Engineer: The target is a DUF59 domain-containing protein from a Thermoplasmata archaeon.

Its sequence is: MSEDVSSPPAAPASAAPPVPADSPGVTGQGGAYAEREANLLAELKKIYDPEIPMNIVDLGLIYGFDWTGDDVVLRMTLTAPGCPVAGILADEIKAALEKVPGVHSAKVDMIWEPPWTPERMSDFAKRQFGYA

The starting minibinder is: SNSSSIDKKRIRRLLKTLRSMLKSVEKSGDPDKVEKAKKEYKSLKKESKDPDSPEILRALFRFFIRLWELANQ

Predicted starting complex, target first:
Amino acid sequence: MSEDVSSPPAAPASAAPPVPADSPGVTGQGGAYAEREANLLAELKKIYDPEIPMNIVDLGLIYGFDWTGDDVVLRMTLTAPGCPVAGILADEIKAALEKVPGVHSAKVDMIWEPPWTPERMSDFAKRQFGYA
Amino acid sequence: SNSSSIDKKRIRRLLKTLRSMLKSVEKSGDPDKVEKAKKEYKSLKKESKDPDSPEILRALFRFFIRLWELANQ
Repeated sequence: MSEDVSSPPAAPASAAPPVPADSPGVTGQGGAYAEREANLLAELKKIYDPEIPMNIVDLGLIYGFDWTGDDVVLRMTLTAPGCPVAGILADEIKAALEKVPGVHSAKVDMIWEPPWTPERMSDFAKRQFGYA
Repeated sequence: SNSSSIDKKRIRRLLKTLRSMLKSVEKSGDPDKVEKAKKEYKSLKKESKDPDSPEILRALFRFFIRLWELANQ
């Protein structure tokens, strides 16, 4: 019933996993997880890709959140396969998410299907990199 | 952390990624497009030696997107 918390995801057009609607902006109706997810995204926006000078949210790397009570699993990807620092990035992300009030534990699930595409970038990131 | 130091590390990593992608595209890509990509890589690598080029990371990432399209198209 709290699906309004997750307002239309930024990229539903191509089988990409739903990204919480608050990825480009929060469309909240006071769902059970809406405030925590907004806080998680705010923390994730502070985390930059180790190669590309853009935060991992605007770069379109976040696919979604799966909750079991207060335990969250973040589904995300990377722009290129074989990133040598993927594990270090995942550890940084886990630590950041666990600082958010209402999060008991966090786990990063690095997924490769569907693969990242430039279309997943936010409008802000697309403008920064000249992608239309 | 410090923007200049972080930018140099990002430039180095991104150049490595671009070179790897270029080698992959060489194996299976259109020769004309591969030649153009090699020339662009060489030009960008030369420009990336200027530490006061704030737009170089954007240019490298735009090139990354083009190589990504070649490798996945």

All structures and binding outcomes here are computed, not measured.

What happens with Arg58Tyr and Ile65Leu, both in the binder's third helix?

Analyst: Predicted affinity increases, and this becomes the working design. Arg58 lies against target Phe129; Tyr58 keeps that contact, reaches target Gln128 and Pro53, and hydrogen-bonds to the Pro53 backbone. Leu65 retains isoleucine's contacts with target Pro118 and Tyr131 and adds Met121 and Phe129, while binder Glu69 gains a hydrogen bond to Tyr131. Fuller coverage of this largely nonpolar surface probably helps, though neither substitution can be credited alone.

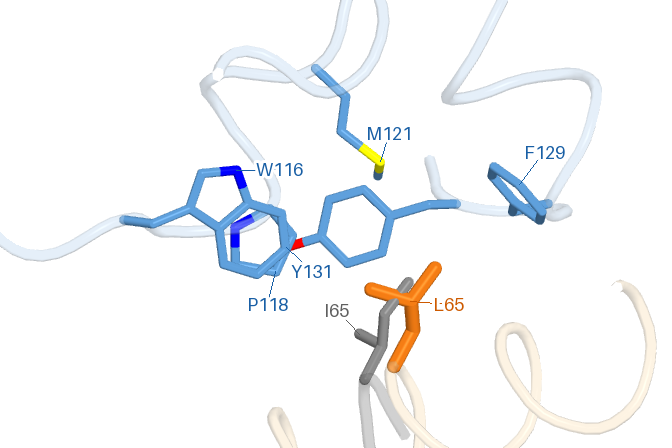
Ile65Leu, with the old side chain gray, the new one orange, and target Trp116, Pro118, Met121, Phe129 and Tyr131 blue. Only one of the repeated predictions is pictured each time, with dashes for its possible hydrogen bonds; only those that persist from model to model count as bonds in the text.

Engineer: What about Tyr58Ile with Phe61Leu, on the same helix?

Analyst: The design is predicted to bind far worse. Isoleucine cannot make tyrosine's hydrogen bond to target Pro53, and leucine replaces a ring nestled among target Ile52, Leu59, Met121 and Phe129. Losing the aromatic side chains may loosen the fit, but the binder cannot be placed reliably, so its new contacts are unknown.

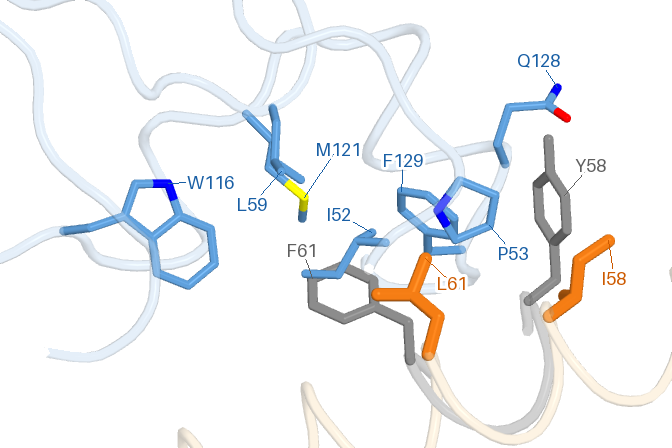
Tyr58Ile and Phe61Leu, with target residues including Ile52, Pro53, Met121 and Phe129.

Engineer: And Ser20Arg, in the first helix?

Analyst: The modelled interaction gets stronger, so Arg20 is kept. Serine has no consistent target contact, while the longer arginine just grazes target Pro81. Its positive charge might suit the acidic loop around target Glu51, but the contacts do not explain the gain.

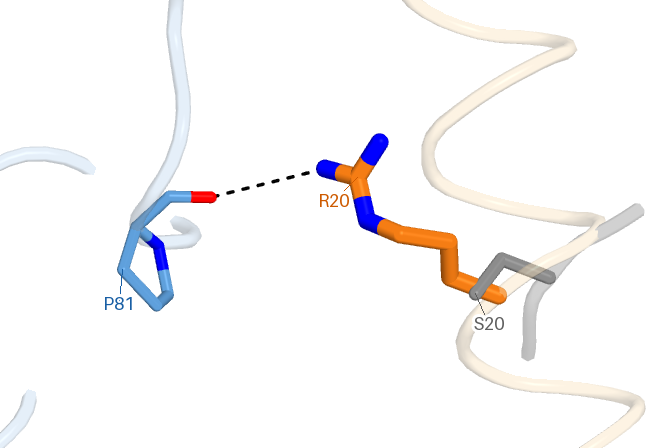
Ser20Arg beside target Pro81.

Engineer: How do Leu14Thr, in the first helix, and Phe61Met fare together?

Analyst: Predicted affinity decreases. Leu14 only brushes target Glu51, whereas Thr14 hydrogen-bonds to its backbone and meets Pro53. Met61 touches target Pro53 and Phe129 but lacks the ring's contacts with Ile52, Leu59 and Met121. Binder Arg10 also loses its hydrogen bond to the target's Asp49 backbone. These losses may outweigh the gains, which include a salt bridge from binder Arg20 to Glu51.

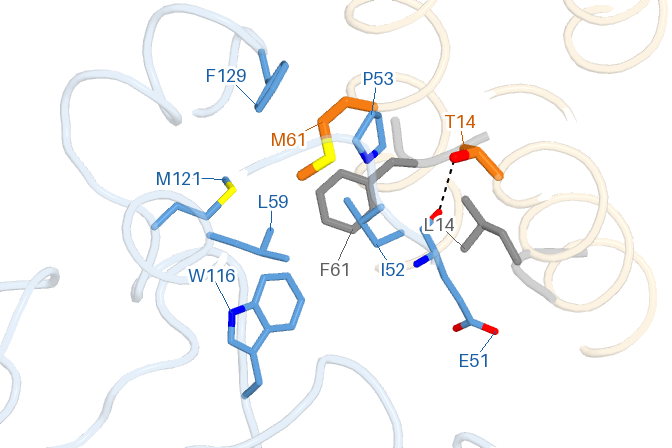
Leu14Thr and Phe61Met, with target residues including Glu51, Pro53, Met121 and Phe129.

Engineer: Suppose Phe61Leu is paired with its neighbor, Arg62Tyr.

Analyst: The modelled interaction gets much weaker, and no dependable arrangement emerges. In the working design, Phe61 occupies a hydrophobic patch, while Arg62 rests on target Phe129 and hydrogen-bonds to the Gln128 backbone. Disturbing either could account for the drop.

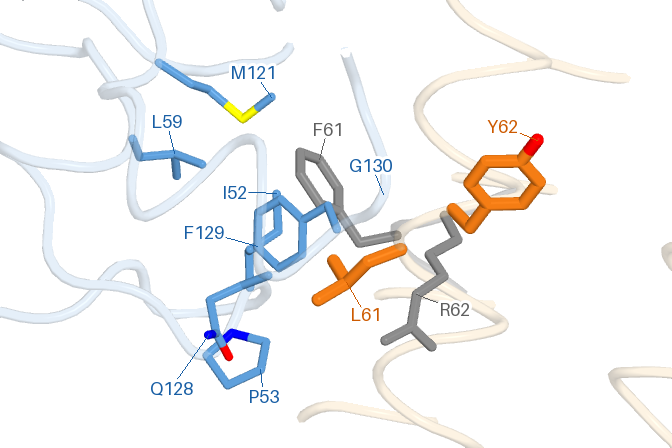
Phe61Leu and Arg62Tyr, with target residues including Ile52, Leu59, Gln128 and Phe129.

Engineer: What do Phe61Trp and Leu65Val do?

Analyst: Predicted affinity decreases sharply. Tryptophan may be too bulky for the space around Phe61, and valine may be too short to reach leucine's target partners, Pro118, Met121 and Tyr131. Valine also favors helices less. These remain inferences, because the binder's placement is uncertain.

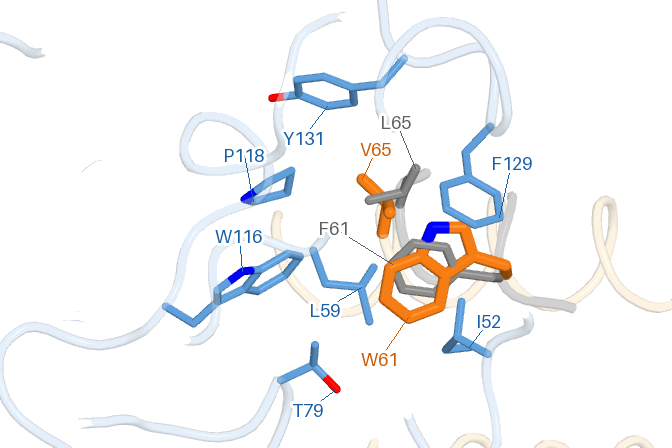
Phe61Trp and Leu65Val, with target residues including Ile52, Trp116, Pro118 and Tyr131.

Engineer: How about Arg10Lys, in the first helix, with Tyr58Arg?

Analyst: That design is predicted to bind much worse. Arg10 hydrogen-bonds to the target's Asp49 backbone and lies along Pro50 and Glu51; lysine touches Pro53 instead. Arg58 gives up tyrosine's contact with target Pro53, keeps Phe129, and reaches Gly130 and the Arg127 backbone, where it forms a hydrogen bond. The binder shifts, and its Leu57 also leaves Pro53. The new contacts apparently fail to compensate.

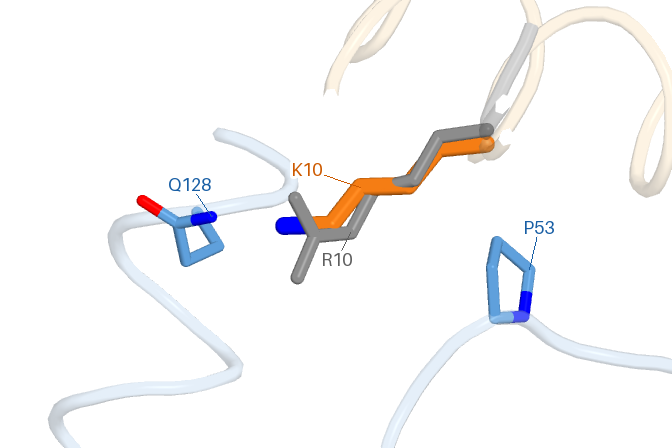
Arg10Lys with target Pro53 and Gln128, the old binder overlaid on the new pose.

Engineer: And if Arg10Lys comes with Leu14Glu?

Analyst: Predicted affinity decreases greatly. Lys10 hydrogen-bonds to the backbone of target Pro50 in place of Asp49. Glu14 brings a negative charge close to target Glu51, where leucine is neutral, so repulsion is a plausible cause. Binder Arg13 also loses its contact with Glu51. The lysine's share of the damage cannot be separated out.

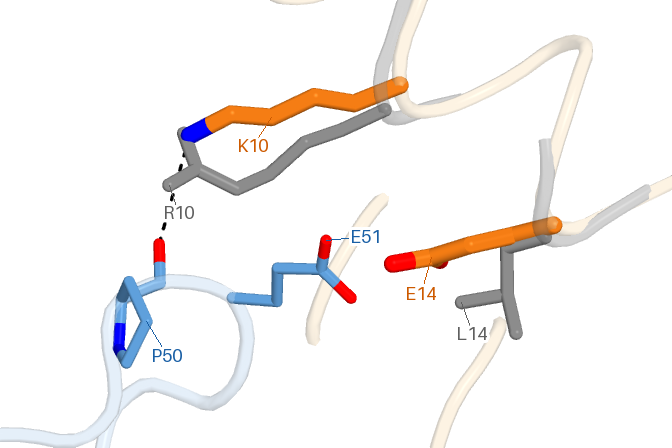
Arg10Lys and Leu14Glu with target Pro50 and Glu51, the old binder overlaid on the new pose.

Engineer: What is the result of Arg10His with Leu65Phe?

Analyst: The modelled interaction becomes far weaker. Histidine is shorter than arginine and mostly uncharged, so it may not hold the target's Asp49 to Glu51 stretch. Phenylalanine may crowd leucine's site beside target Pro118 and Met121. The predicted complex is too uncertain to confirm either idea.

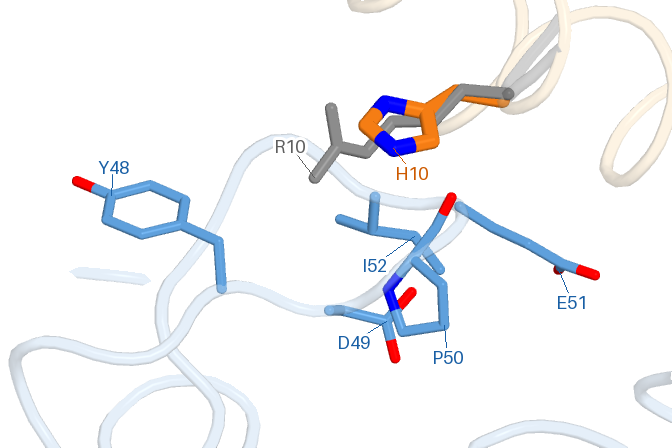
Arg10His with target Tyr48 through Ile52, the variant overlaid on the earlier design's pose.

Engineer: What follows from Phe61Gly and Arg62Lys?

Analyst: The design is predicted to bind worse. Glycine removes the ring that meets target Ile52, Leu59 and Met121, leaving only a faint contact with Phe129. Lys62 stays against Phe129 but lacks arginine's hydrogen bond to the target's Gln128 backbone. Binder Phe64 and Leu65 pick up Ile52 and Phe129 respectively, which may cushion the loss.

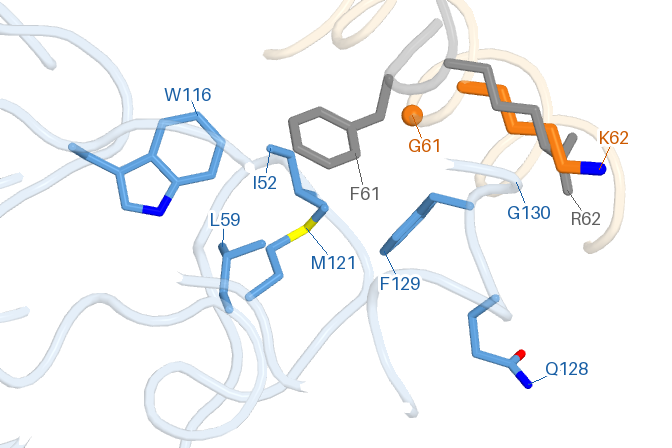
Phe61Gly and Arg62Lys, with target residues including Ile52, Met121, Gln128 and Phe129.

Engineer: How does Arg13Tyr in the first helix do with Phe64Ile in the third?

Analyst: Predicted affinity decreases steeply. Arg13 lies against target Glu51 and Val85, and Phe64 against target Thr79 and Trp116. The pair removes a positive charge beside an acid and a ring beside a tryptophan. Either could matter, but there is no trustworthy picture of the new contacts.

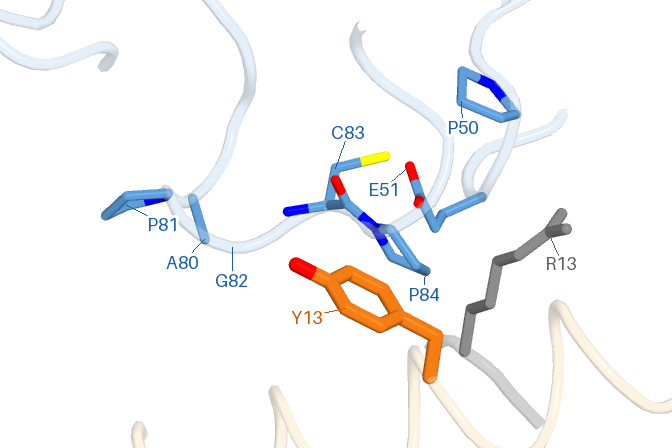
Arg13Tyr with target Pro50, Glu51 and Ala80 through Pro84.

Engineer: And Trp68Gln alone, toward the end of the third helix?

Analyst: The modelled interaction gets weaker. Tryptophan covers target Thr117 and Pro118, whereas glutamine contacts target Trp116 instead. A broad aromatic face generally sits well against proline, and a smaller, polar amide is probably a poor replacement.

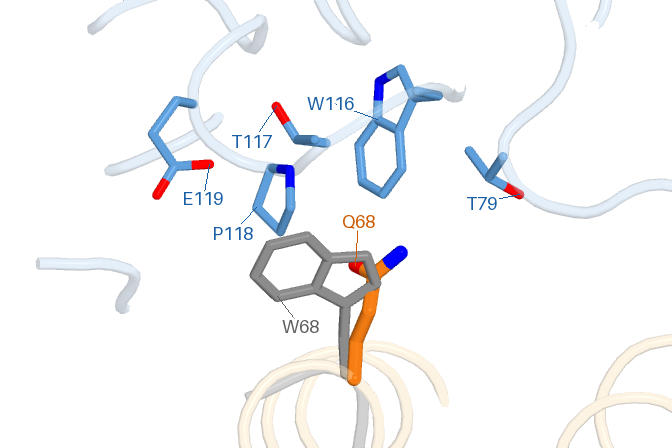
Trp68Gln with target Thr79 and Trp116 through Glu119.

Engineer: What does Leu14Phe do?

Analyst: The design is predicted to bind better and becomes the working design. Where leucine only skims target Glu51, phenylalanine settles against Ile52 and Pro53, the nonpolar part of that loop, which likely explains the gain. The binder also repositions. Its Arg10 leaves target Asp49, Pro50 and Glu51 for Tyr48 and Pro53, and its Thr17 meets Glu51.

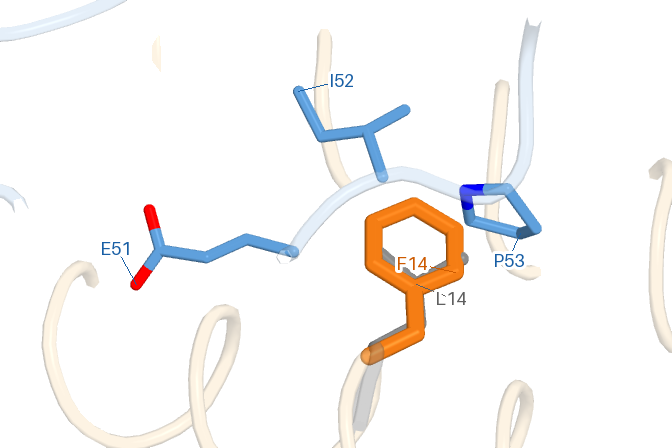
Leu14Phe with target Glu51, Ile52 and Pro53, the old binder overlaid on the new pose.

Engineer: What about Leu22Ile, further along the first helix?

Analyst: Predicted affinity is essentially unchanged, and Leu22 stays. Neither side chain makes lasting contact with the target, so exchanging similar hydrophobic residues here has little evident bearing on the interface.

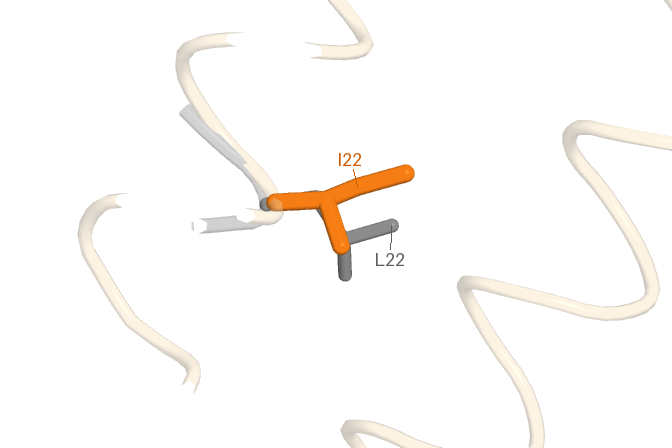
Leu22Ile, with no target residue near enough to be drawn.

Engineer: How does Arg13Tyr fare alongside Phe61Val?

Analyst: The modelled interaction gets much weaker. Tyr13 still touches target Glu51, but without arginine's complementary charge. In the repositioned working design, Phe61 contacts target Pro53, Met54, Gln128 and Phe129; valine retains only Phe129. Binder Arg10 also loses Pro53. Both the missing charge and the altered packing may contribute.

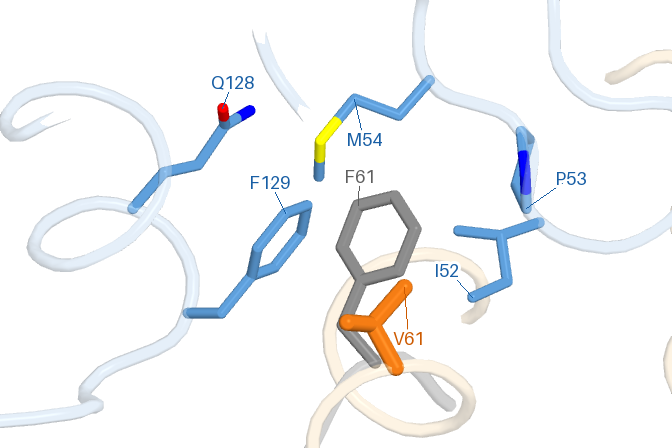
Phe61Val with target Ile52, Pro53, Met54, Gln128 and Phe129.

Engineer: And Arg62Val by itself?

Analyst: Predicted affinity decreases. Arg62 now makes only glancing contact with target Phe129 and Gly130, and valine just brushes Phe129. Nearby, binder Phe61 trades target Pro53 for Met121. These small changes do not clearly explain the result, though valine's lower helix propensity or lack of charge could matter.

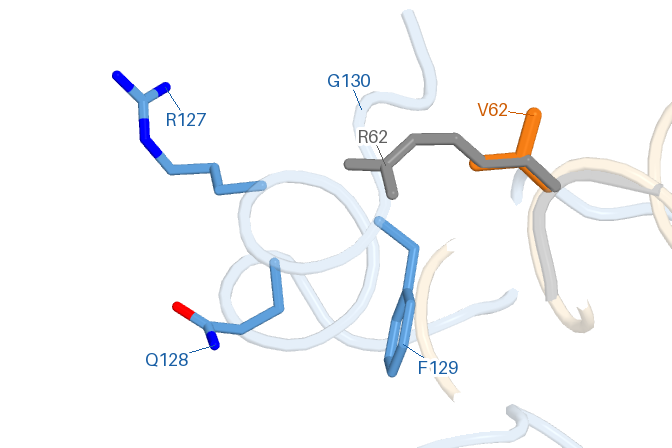
Arg62Val with target Arg127 through Gly130.

Engineer: What happens with Arg13His?

Analyst: The design is predicted to bind far worse. Histidine keeps the contact with target Glu51 and even adds a hydrogen bond to the Pro50 backbone, so contacts alone do not account for it. The likeliest inference is that this acidic loop favors arginine's positive charge, which also fits both designs containing Arg13Tyr.

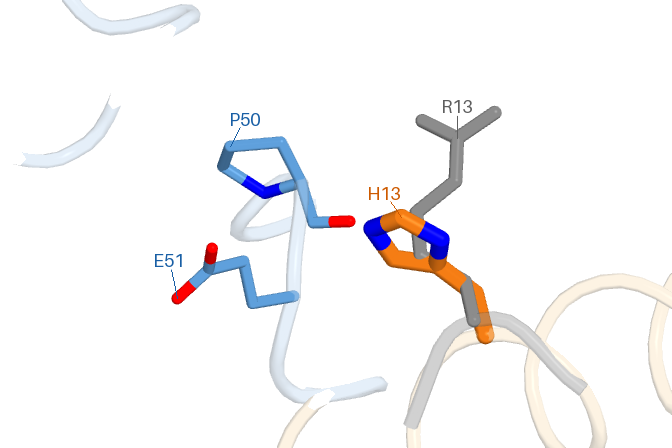
Arg13His beside target Pro50 and Glu51.

Engineer: How about Asp7Met, in the first helix, with Phe61Gly?

Analyst: The modelled interaction gets stronger, and both enter the working design. Neither Asp7 nor Met7 consistently touches the target. Gly61 gives up target Pro53, Met54 and Gln128 and scarcely reaches Phe129. However, binder Leu57 gains Pro53, and binder Tyr58 exchanges Gln128 for Phe129 and Gly130.

Removing the ring may let these neighbors settle closer. The earlier Gly61 design, with its lower predicted affinity, carries Lys62 and lacks Phe14, so context may matter. Asp7Met could also help by removing a negative charge, and neither substitution is tested alone.

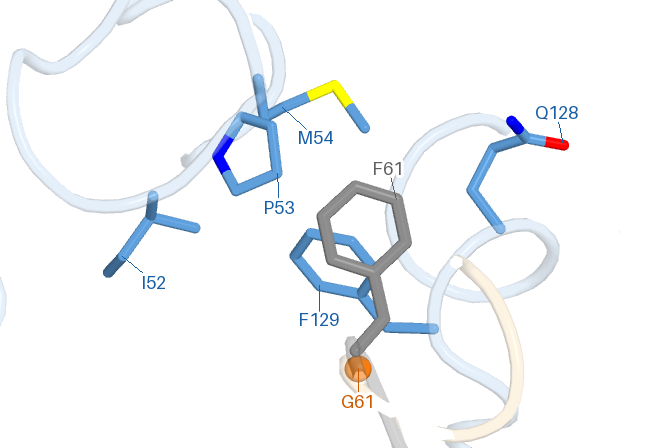
Phe61Gly with target Ile52, Pro53, Met54, Gln128 and Phe129.

Engineer: What do Ser4Glu and Asn72His do, at opposite ends of the binder?

Analyst: The design is predicted to bind about as well, and neither is kept. Both positions lack persistent target contacts before and after. Binder Phe64 loses its contact with target Thr79, without an evident cost.

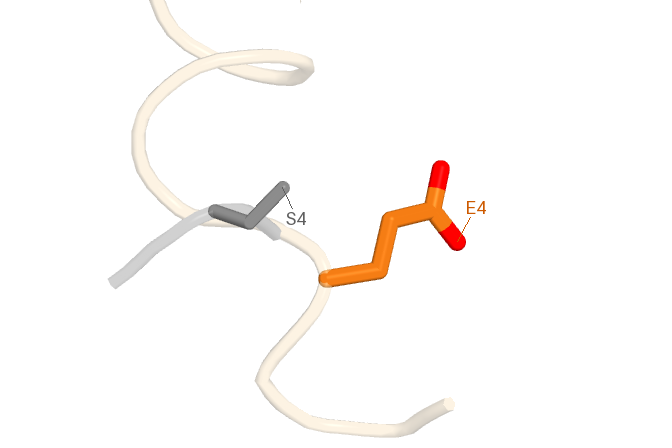
Ser4Glu, with the old binder overlaid on the new pose and no target residue near enough to be drawn.

Engineer: Which design is best overall?

Analyst: The one carrying Asp7Met, Leu14Phe, Ser20Arg, Arg58Tyr, Phe61Gly and Ile65Leu. It is predicted to bind far better than the start, with a confidently modelled interface.

Its sequence is: SNSSSIMKKRIRRFLKTLRRMLKSVEKSGDPDKVEKAKKEYKSLKKESKDPDSPEILYALGRFFLRLWELANQ

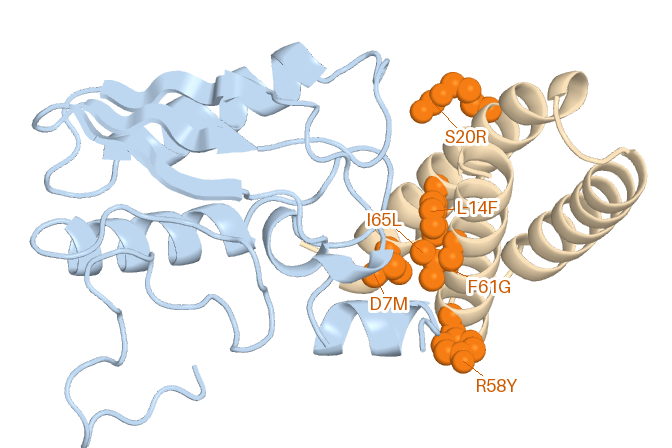
The whole final complex, with the target pale blue, the binder pale orange, and side chains that differ from the start as orange spheres.

Engineer: What does this target want from a binder?

Analyst: The predictions favor hydrophobic coverage of its loops, with positive charge near its Glu51. On the binder's first helix, that means an aromatic Phe14 against target Ile52 and Pro53, Arg20 forming a salt bridge with Glu51, and Thr17 touching the same residue. Binder Arg10 lies along target Tyr48 and Pro53. Arginine is also favored at binder position 13, although it is not among the final design's contacts.

On the third helix, they favor leucines and aromatic rings. Leu57 meets target Pro53 and Phe129, and Tyr58 covers target Phe129 and Gly130. Phe64 sits against target Ile52, Thr79 and Trp116, Leu65 among target Pro118, Met121, Phe129 and Tyr131, and Trp68 across target Trp116 to Pro118. Arginine is preferred at binder position 62, whose backbone hydrogen-bonds to that of target Phe129. Position 61 appears to depend on its surroundings: glycine serves in the best design, while every design with leucine, methionine, valine or tryptophan there loses predicted affinity, always alongside another substitution.

The predictions argue against putting an acid beside target Glu51, removing the charge of binder Arg13, or replacing binder Arg62 with valine or Trp68 with a smaller polar residue. They also caution against giving up packing or complementary charge merely to gain a hydrogen bond.